The target was an acyl-CoA hydrolase from Archaea: MANEDQKSWKDSYTAIERLVLPPDTNIFNALYGGRLVEWIDNVASIVSFKHSRRRTVTGSMDSIFFLSQIRMGDIVTMKGRINYVGKTTMEIEVDVFSEESLTGERKFATKAYLTYVAIDQNGKATSVPRLKLETEDDKRRFKEGEERSRERTAKLNSVKEEAKAYDLS

The starting binder was this nanobody, numbered sequentially along its chain: QVQLVESGGGLVQAGGSLRLSCGASGTDRPFSIMGWYRQASGKQRELVASIDTYGDPNYADSVKGRFTISRDNAKNTVYLQMNSLKPEDTAVYYCKALLFTRYGPRPYWGQGTQVTVSS

Modelled complex:
Amino acid sequence: MANEDQKSWKDSYTAIERLVLPPDTNIFNALYGGRLVEWIDNVASIVSFKHSRRRTVTGSMDSIFFLSQIRMGDIVTMKGRINYVGKTTMEIEVDVFSEESLTGERKFATKAYLTYVAIDQNGKATSVPRLKLETEDDKRRFKEGEERSRERTAKLNSVKEEAKAYDLS
Amino acid sequence: QVQLVESGGGLVQAGGSLRLSCGASGTDRPFSIMGWYRQASGKQRELVASIDTYGDPNYADSVKGRFTISRDNAKNTVYLQMNSLKPEDTAVYYCKALLFTRYGPRPYWGQGTQVTVSS
Repeated sequence: MANEDQKSWKDSYTAIERLVLPPDTNIFNALYGGRLVEWIDNVASIVSFKHSRRRTVTGSMDSIFFLSQIRMGDIVTMKGRINYVGKTTMEIEVDVFSEESLTGERKFATKAYLTYVAIDQNGKATSVPRLKLETEDDKRRFKEGEERSRERTAKLNSVKEEAKAYDLS
Repeated sequence: QVQLVESGGGLVQAGGSLRLSCGASGTDRPFSIMGWYRQASGKQRELVASIDTYGDPNYADSVKGRFTISRDNAKNTVYLQMNSLKPEDTAVYYCKALLFTRYGPRPYWGQGTQVTVSS
């Protein structure tokens, strides 16, 4: 019945800054990779909640390629935006920058793609609002996100078969 | 197959202005970071300015306040407005754009456009 676009990516866009503190770093004063992934996941989860207004769970994270090292005392900026929606799924892109706090030197540290699934009160996957595609950039992002989604589905099915073999074989 | 093409270079008097453009062909995929580098004769290539998909810029100290980077995401195009040009801005200016693929980030470079600032 209501087939119009429901939400723009701008409705859920999220940007967060964090200062890298000693507990966030390894013994060489570099930001711990696991901590950065935690921060990335947090930004993406906020985007998924704002878009869906449902409970959400992380379905997957794509490979992350770290382009530069992030050091203790750096400022990390993370910008999250939704690219693509399926029926129950949302692909969120997080861009990560680091800035040397005393000089302002800024570097593009990484980009991550995460998939979130909206769930109902019973833990079952539930539908998400459609994504409004207003610009050619929006359309290109959606097309690329759809392709990545198909690749992820194939990978997930392989992992599910392995899990079945372990649990009840 | 992906090509970046610069335009807008040329000869200008000190204190003048030029606007560089860089467009992409061979793909409709969205670029992440786009930017400009320059290389003066006998010097190493250096970053001039870069801009993320949200329009947030990053400038070399030597050009802050004089140069402005912008982009048009719909056209996959990046621009550099160069004002108050100095002879030391003379260089070949290269467009760079970063495309994230399933195999990681892939940088692409343009062929370069000459900017000459006469005193």

All structures and binding outcomes here were computed predictions, and none was measured.

The first mutant changed the nanobody's Ile33 to Glu in CDR1, Tyr54 to Phe in CDR2 and Phe100 to Trp in CDR3. It was a far poorer predicted binder than the starting design, our initial reference. Ile33 had rested against the target's Phe97 and Phe108, a greasy patch probably ill suited to a carboxylate. The other replacements removed a hydroxyl and enlarged a ring at the interface, but with no reliable model of the complex, their effects were unclear.

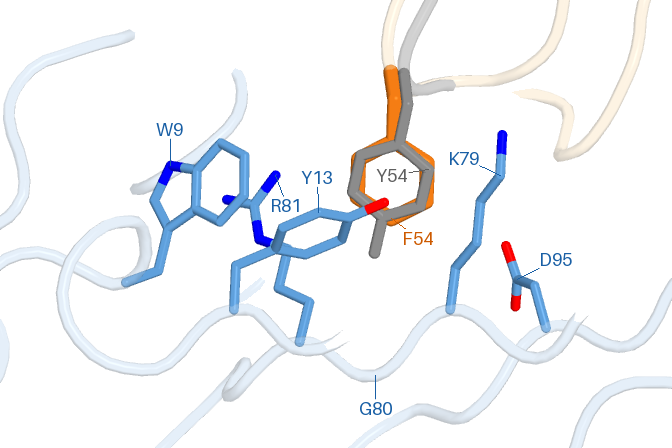
Tyr54 to Phe is shown near target Trp9, Tyr13, Lys79 and Arg81, with the old side chain gray, the new one orange and target residues blue. These views use one predicted model apiece and draw its polar contacts as dashes; the description keeps to bonds found in a majority of the models.

Next came Asn58 to Ser in CDR2 with Pro105 to Leu in CDR3. Predicted binding was greatly reduced. Asn58 had only grazed target Arg106, whereas Pro105 had lain against target Phe65 and Leu67. The mutant could not be placed with confidence, perhaps because leucine, though hydrophobic, lacks the ring with which proline restrains a loop.

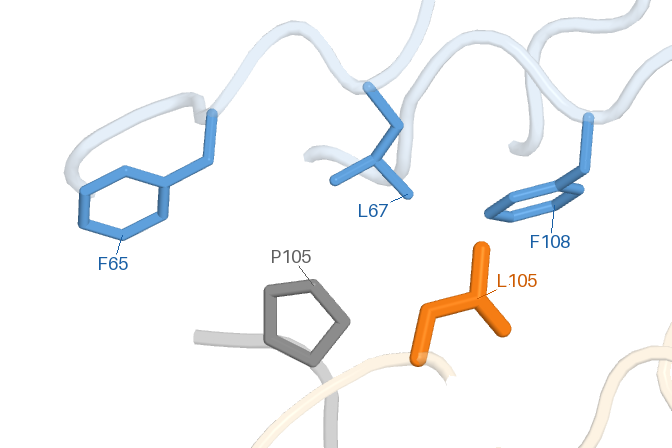
Pro105 to Leu is shown with target Phe65, Leu67 and Phe108.

Ile33 to Arg, Asp52 to Asn and Leu98 to Trp, one in each CDR, came out far behind in the prediction. Asp52 had formed a salt bridge with target Lys79, which neutral asparagine cannot do. Ile33 and Leu98 had both met target Phe108, where a charge or a bulky ring may have fitted badly. No dependable structure emerged to test these ideas.

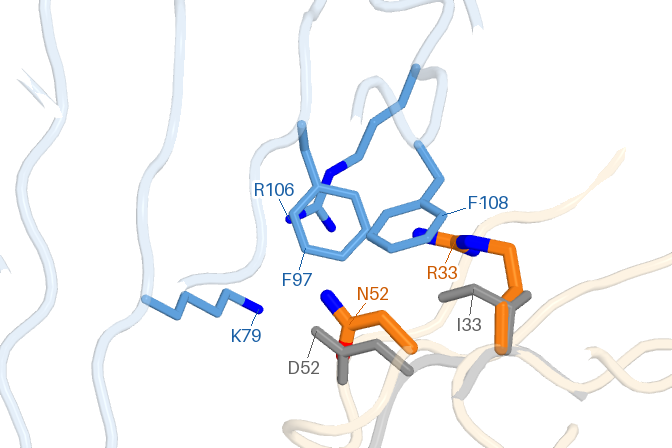
Ile33 to Arg and Asp52 to Asn are overlaid on the reference pose near target Lys79, Phe97 and Phe108.

With Tyr54 to Ile and Leu98 to Glu, the modelled interaction got much weaker, and its geometry became uncertain. Tyr54 had nestled among the target's Trp9, Tyr13, Lys79 and Arg81. Isoleucine probably covered that surface less well than a flat ring, while glutamate would have brought a charge up to target Phe108.

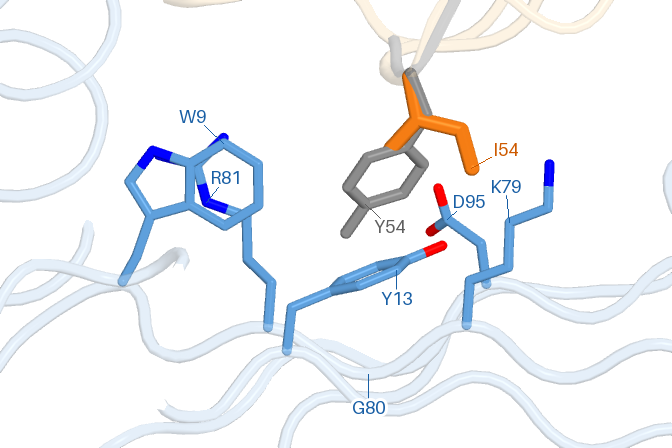
Tyr54 to Ile is laid onto the reference pose among target Trp9, Tyr13, Lys79 and Arg81.

Another mutant combined Thr53 to Asp and Tyr54 to Pro in CDR2 with Tyr103 to Trp in CDR3. It was a much poorer predicted binder, with no convincing placement. Thr53 had hydrogen-bonded to target Arg141, and Tyr103 had only brushed target Phe65. Proline seemed the likeliest cause, since it removed the ring at 54 and constrained the backbone, but it was not tested alone.

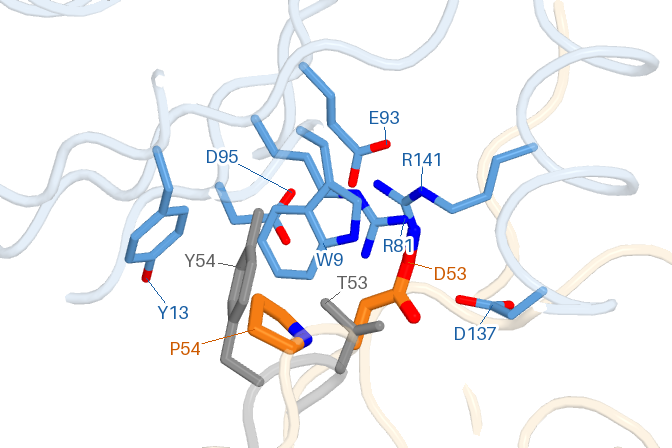
Tyr54 to Pro and Thr53 to Asp appear with target Trp9, Tyr13, Arg81 and Arg141.

Predicted binding was sharply reduced by Asp28 to Asn in CDR1, together with Leu98 to Arg and Phe100 to Tyr. Asp28 had made a backbone hydrogen bond with target Arg140, which asparagine could in principle keep. The two CDR3 residues had both leaned on target Phe108, so added polarity there was more suspect, although the new contacts could not be established.

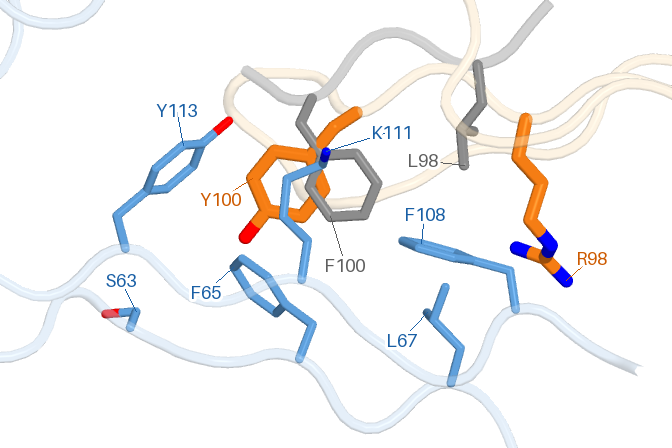
Phe100 to Tyr and Leu98 to Arg are drawn with target Leu67, Phe108 and Lys111.

Pro30 to Leu in CDR1, with Arg102 to His and Pro105 to Arg in CDR3, fell far behind in the prediction and gave no trustworthy complex. Pro30 had skimmed the target helix from Asp137 to Glu144, and Arg102 had just reached target Glu151. Removing two prolines may have loosened both loops, and Arg105 would have put a charge beside target Phe65 and Leu67.

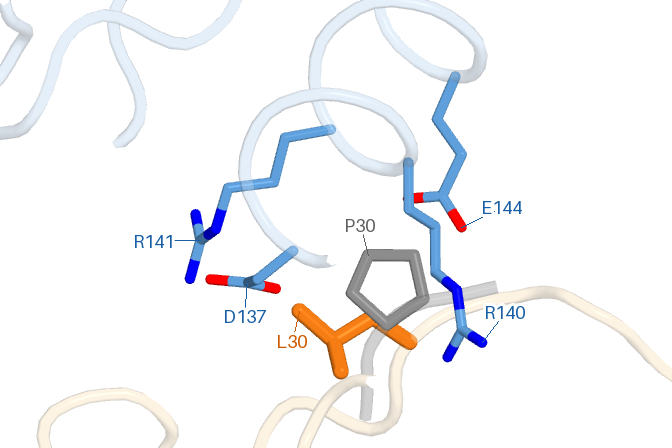
Pro30 to Leu is seen beside target Asp137, Arg140, Arg141 and Glu144.

Then came Pro30 to Arg, Ile33 to Leu and Thr53 to Ser. This mutant was a better predicted binder and became the reference. Arg30 formed salt bridges with target Glu93 and Glu144, made a backbone hydrogen bond with Glu144, and lay along target Arg140 and Arg141. Those gains plausibly outweighed its nearness to the positive charges of target Lys111, Arg141 and Arg148.

Leu33 kept contact with target Phe108 but gave up Phe97, and Ser53 preserved the hydrogen bond to Arg141. The binder's Ser32 now also touched Phe108, while its Arg29 came near the like charge of Arg148. Arg30 was a tempting explanation, but the three replacements were only assessed together.

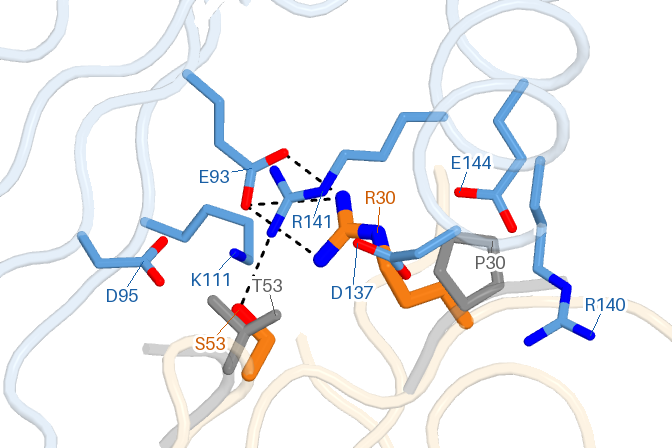
Pro30 to Arg and Thr53 to Ser are shown with target Glu93, Arg140, Arg141 and Glu144.

On that background, Arg30 to Ser, Phe100 to Tyr and Pro105 to Arg made the modelled interaction far weaker and left the pose unresolved. Serine could not supply the salt bridges of Arg30. Phe100 had contacted target Leu67, Phe108 and Lys111, and Pro105 target Phe65 and Leu67, a largely nonpolar surface that may have disfavored the added hydroxyl and charge.

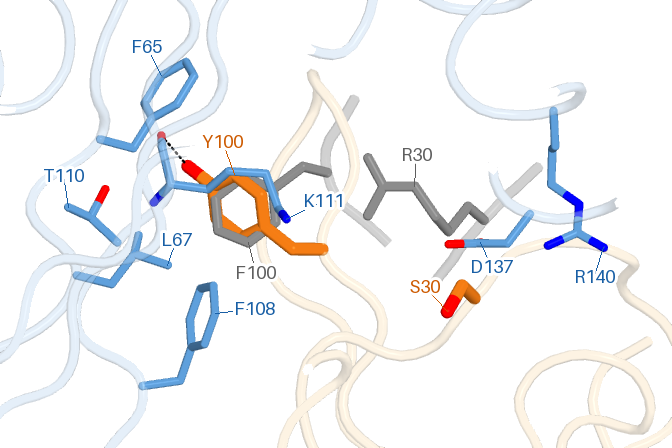
Arg30 to Ser and Phe100 to Tyr appear with target Leu67, Phe108, Lys111 and Arg140.

Gly55 to Leu in CDR2 was paired with Pro107 to His in CDR3. Predicted binding was improved, and both were carried into the new reference. Neither original residue had consistently touched the target; Leu55 did not either, and His107 only grazed target Leu67. Elsewhere, Leu98 gained contact with target Leu67, and Phe100 with target Thr110. The replacements' own contacts did not explain the gain, which may have come from a resettling of the loops.

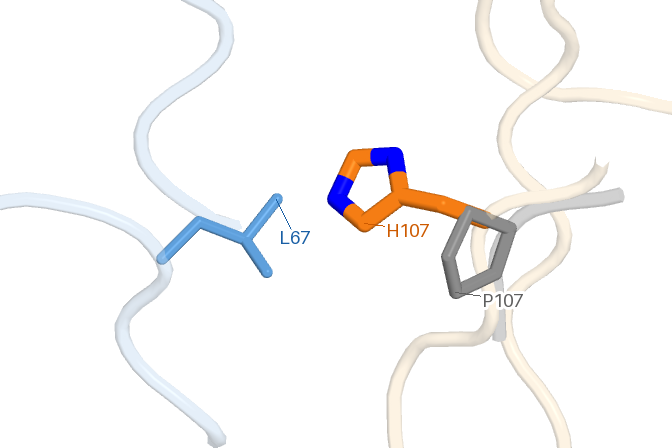
Pro107 to His is drawn beside target Leu67.

A mutant with Arg102 to Gly and Gly104 to Ser, both in CDR3, came out behind in the prediction. In the reference, Arg102 had formed a salt bridge with target Glu151, whereas Gly102 made a backbone hydrogen bond with target Tyr113. Ser104, like glycine, only brushed target Phe65. Meanwhile Arg29 switched its salt bridge from target Glu144 to Glu147, framework Asn76 lost a hydrogen bond to target Arg140, and Phe100 left target Leu67. The new contacts, including Tyr103 against target Asp62, apparently did not compensate.

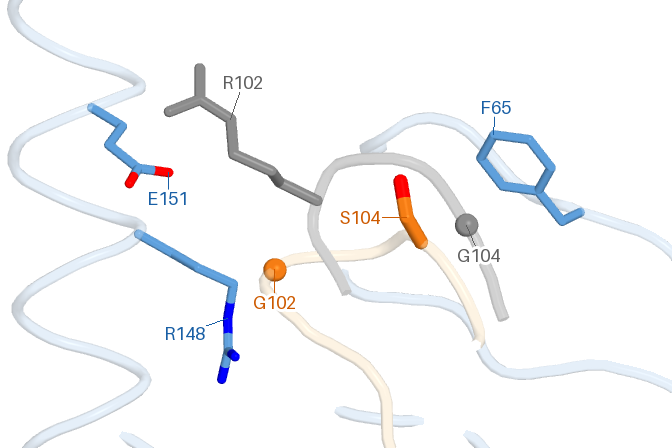
Arg102 to Gly and Gly104 to Ser are shown with target Phe65, Arg148 and Glu151.

Asp28 to Met in CDR1 and Asp56 to Gln in CDR2 gave a poorer predicted binder. Met28 kept the backbone hydrogen bond with target Arg140 but lost the salt bridge that Asp28 had by then made with target Lys143. At 56, a salt bridge to target Lys79 became a hydrogen bond. Arg29 again moved from target Glu144 to Glu147. The result suggested that acidic partners suited these lysines, without showing which mattered more.

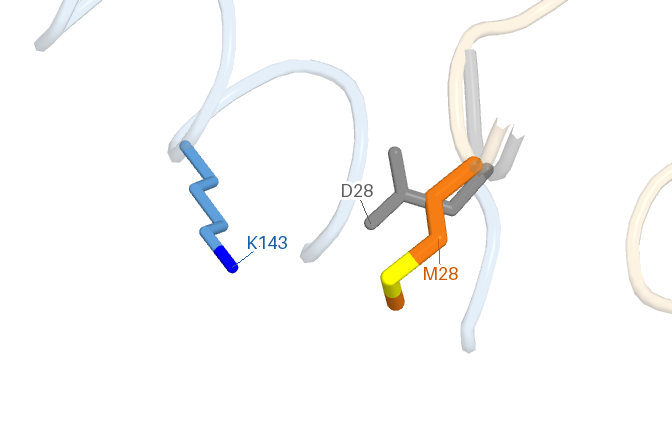
Asp28 to Met is seen next to target Lys143.

With Ser32 to Asn and Leu33 to Asp in CDR1, plus Asp56 to Asn, predicted binding was greatly reduced. Ser32 had hydrogen-bonded to target Lys111 and, with Leu33, had rested on target Phe108. No reliable arrangement was found, but crowding at 32, a carboxylate beside the ring and a lost charge partner for target Lys79 were all plausible costs.

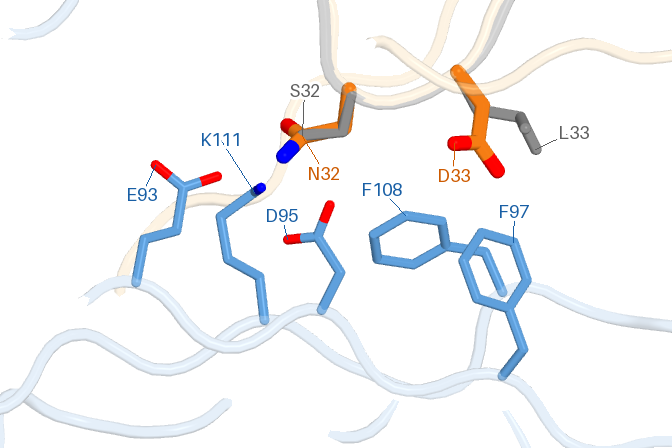
Ser32 to Asn and Leu33 to Asp are overlaid on the reference pose near target Phe97, Phe108 and Lys111.

Within CDR2, Asp52 to Glu and Tyr54 to Asp made the modelled interaction much weaker, leaving the new contacts uncertain. Asp52 had paired with target Lys79 while touching target Phe97, and the longer glutamate may have fitted less neatly. Aspartate at 54 offered a charge to target Lys79 and Arg81, but probably could not replace a ring against target Trp9 and Tyr13.

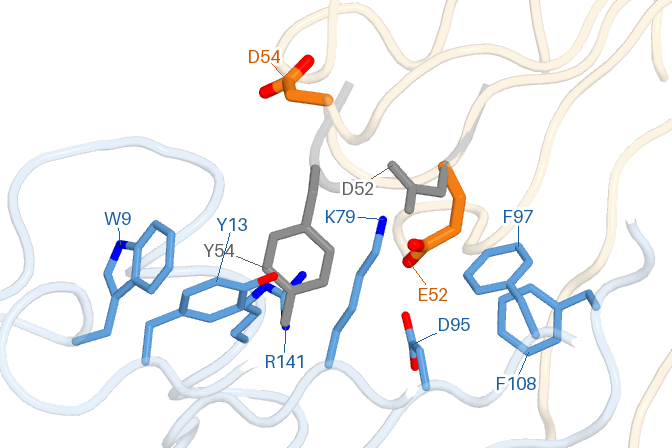
Tyr54 to Asp and Asp52 to Glu are laid onto the reference pose with target Trp9, Tyr13, Lys79 and Phe97.

Asp56 to Leu with Arg102 to Tyr came out far behind in the prediction and could not be positioned reliably. Both replacements removed a charge used in a salt bridge, to target Lys79 and Glu151 respectively. Earlier mutants that neutralized either position had also fallen behind, consistent with these pairings being useful.

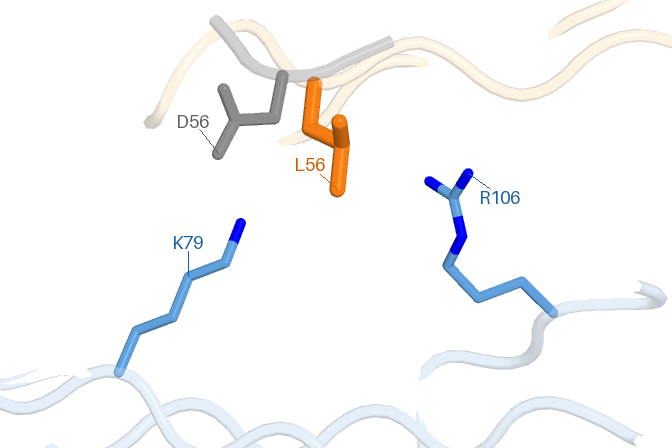
Asp56 to Leu appears beside target Lys79 and Arg106.

In CDR3, Phe100 to Pro and Arg102 to Lys produced a far poorer predicted binder with no well-defined pose. Phe100 had spread across target Leu67, Phe108, Thr110 and Lys111. Since lysine kept a positive charge for target Glu151, trading that broad ring for proline seemed the likelier problem, though lysine's shorter reach could have contributed.

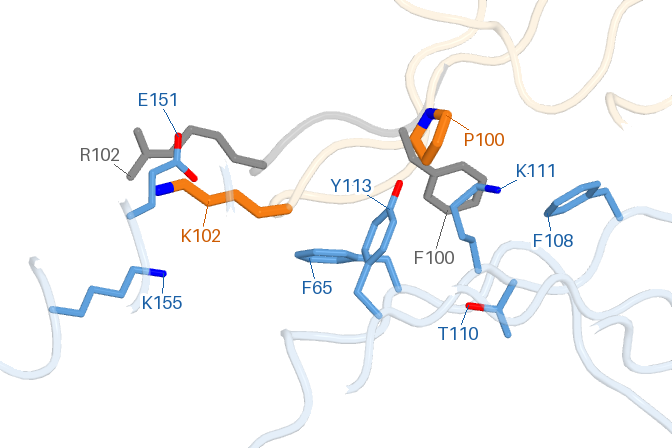
Phe100 to Pro and Arg102 to Lys are superimposed on the reference pose near target Phe108, Thr110, Lys111 and Glu151.

Leu33 to Val, Pro57 to Asp and Leu98 to Val altered all three CDRs, and predicted binding was sharply reduced. Both leucines had reached target Phe108, with Leu98 also meeting target Leu67, while Pro57 had only skimmed target Arg106. Valine may have been too short, or losing proline may have unsettled CDR2; the model was too uncertain to tell.

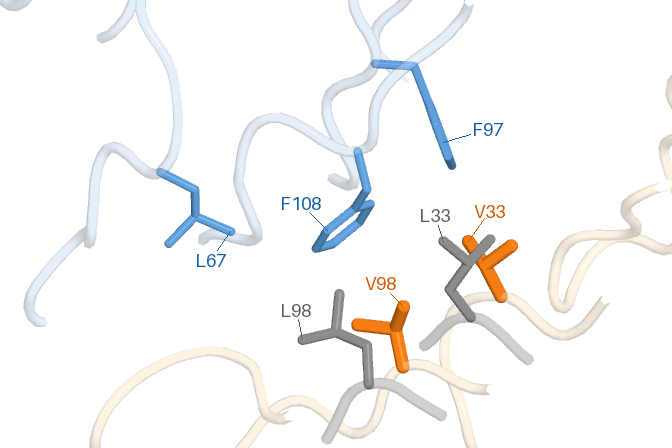
Leu33 to Val and Leu98 to Val are drawn with target Leu67, Phe97 and Phe108.

The best design overall therefore carried Pro30 to Arg, Ile33 to Leu, Thr53 to Ser, Gly55 to Leu and Pro107 to His. It was a far better predicted binder than the starting nanobody, with a confidently modelled interface.

Its sequence was: QVQLVESGGGLVQAGGSLRLSCGASGTDRRFSLMGWYRQASGKQRELVASIDSYLDPNYADSVKGRFTISRDNAKNTVYLQMNSLKPEDTAVYYCKALLFTRYGPRHYWGQGTQVTVSS

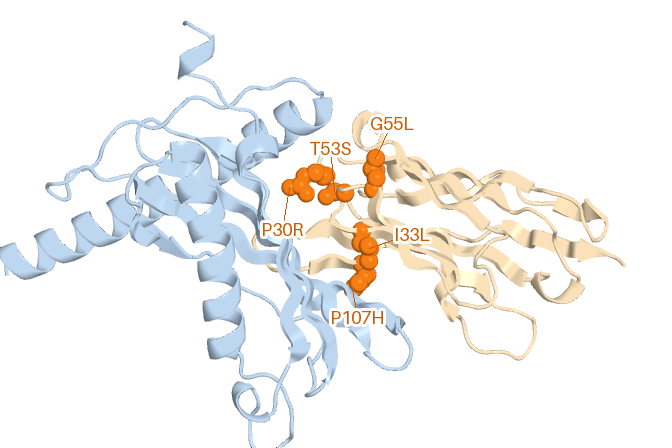
The whole final complex is shown with the target pale blue, the binder pale orange and side chains that differ from the start as orange spheres.

So what did this target want from a binder? The predictions favored nonpolar side chains over the target's Phe108, Leu67 and Phe65, supplied by Leu33, Leu98, Phe100 and Pro105. They also favored keeping Tyr54 among target Trp9, Tyr13, Lys79 and Arg81, and small hydroxyl side chains at 32 and 53 to bond with target Lys111 and Arg141.

Around these, they favored matched charges: aspartates at 52 and 56 for target Lys79 and at 28 for target Lys143, arginines at 29 and 30 for target Glu144, with Arg30 also reaching target Glu93, and Arg102 for target Glu151. Leu55 and His107 were favored as a pair, perhaps indirectly.

The predictions argued against charges at 33, 98 or 105, against losing the rings at 54 and 100, and against neutralizing the salt bridges. Even conservative replacements appeared in mutants that fell far behind, but every mutant carried several, so each preference at a single position remained an inference.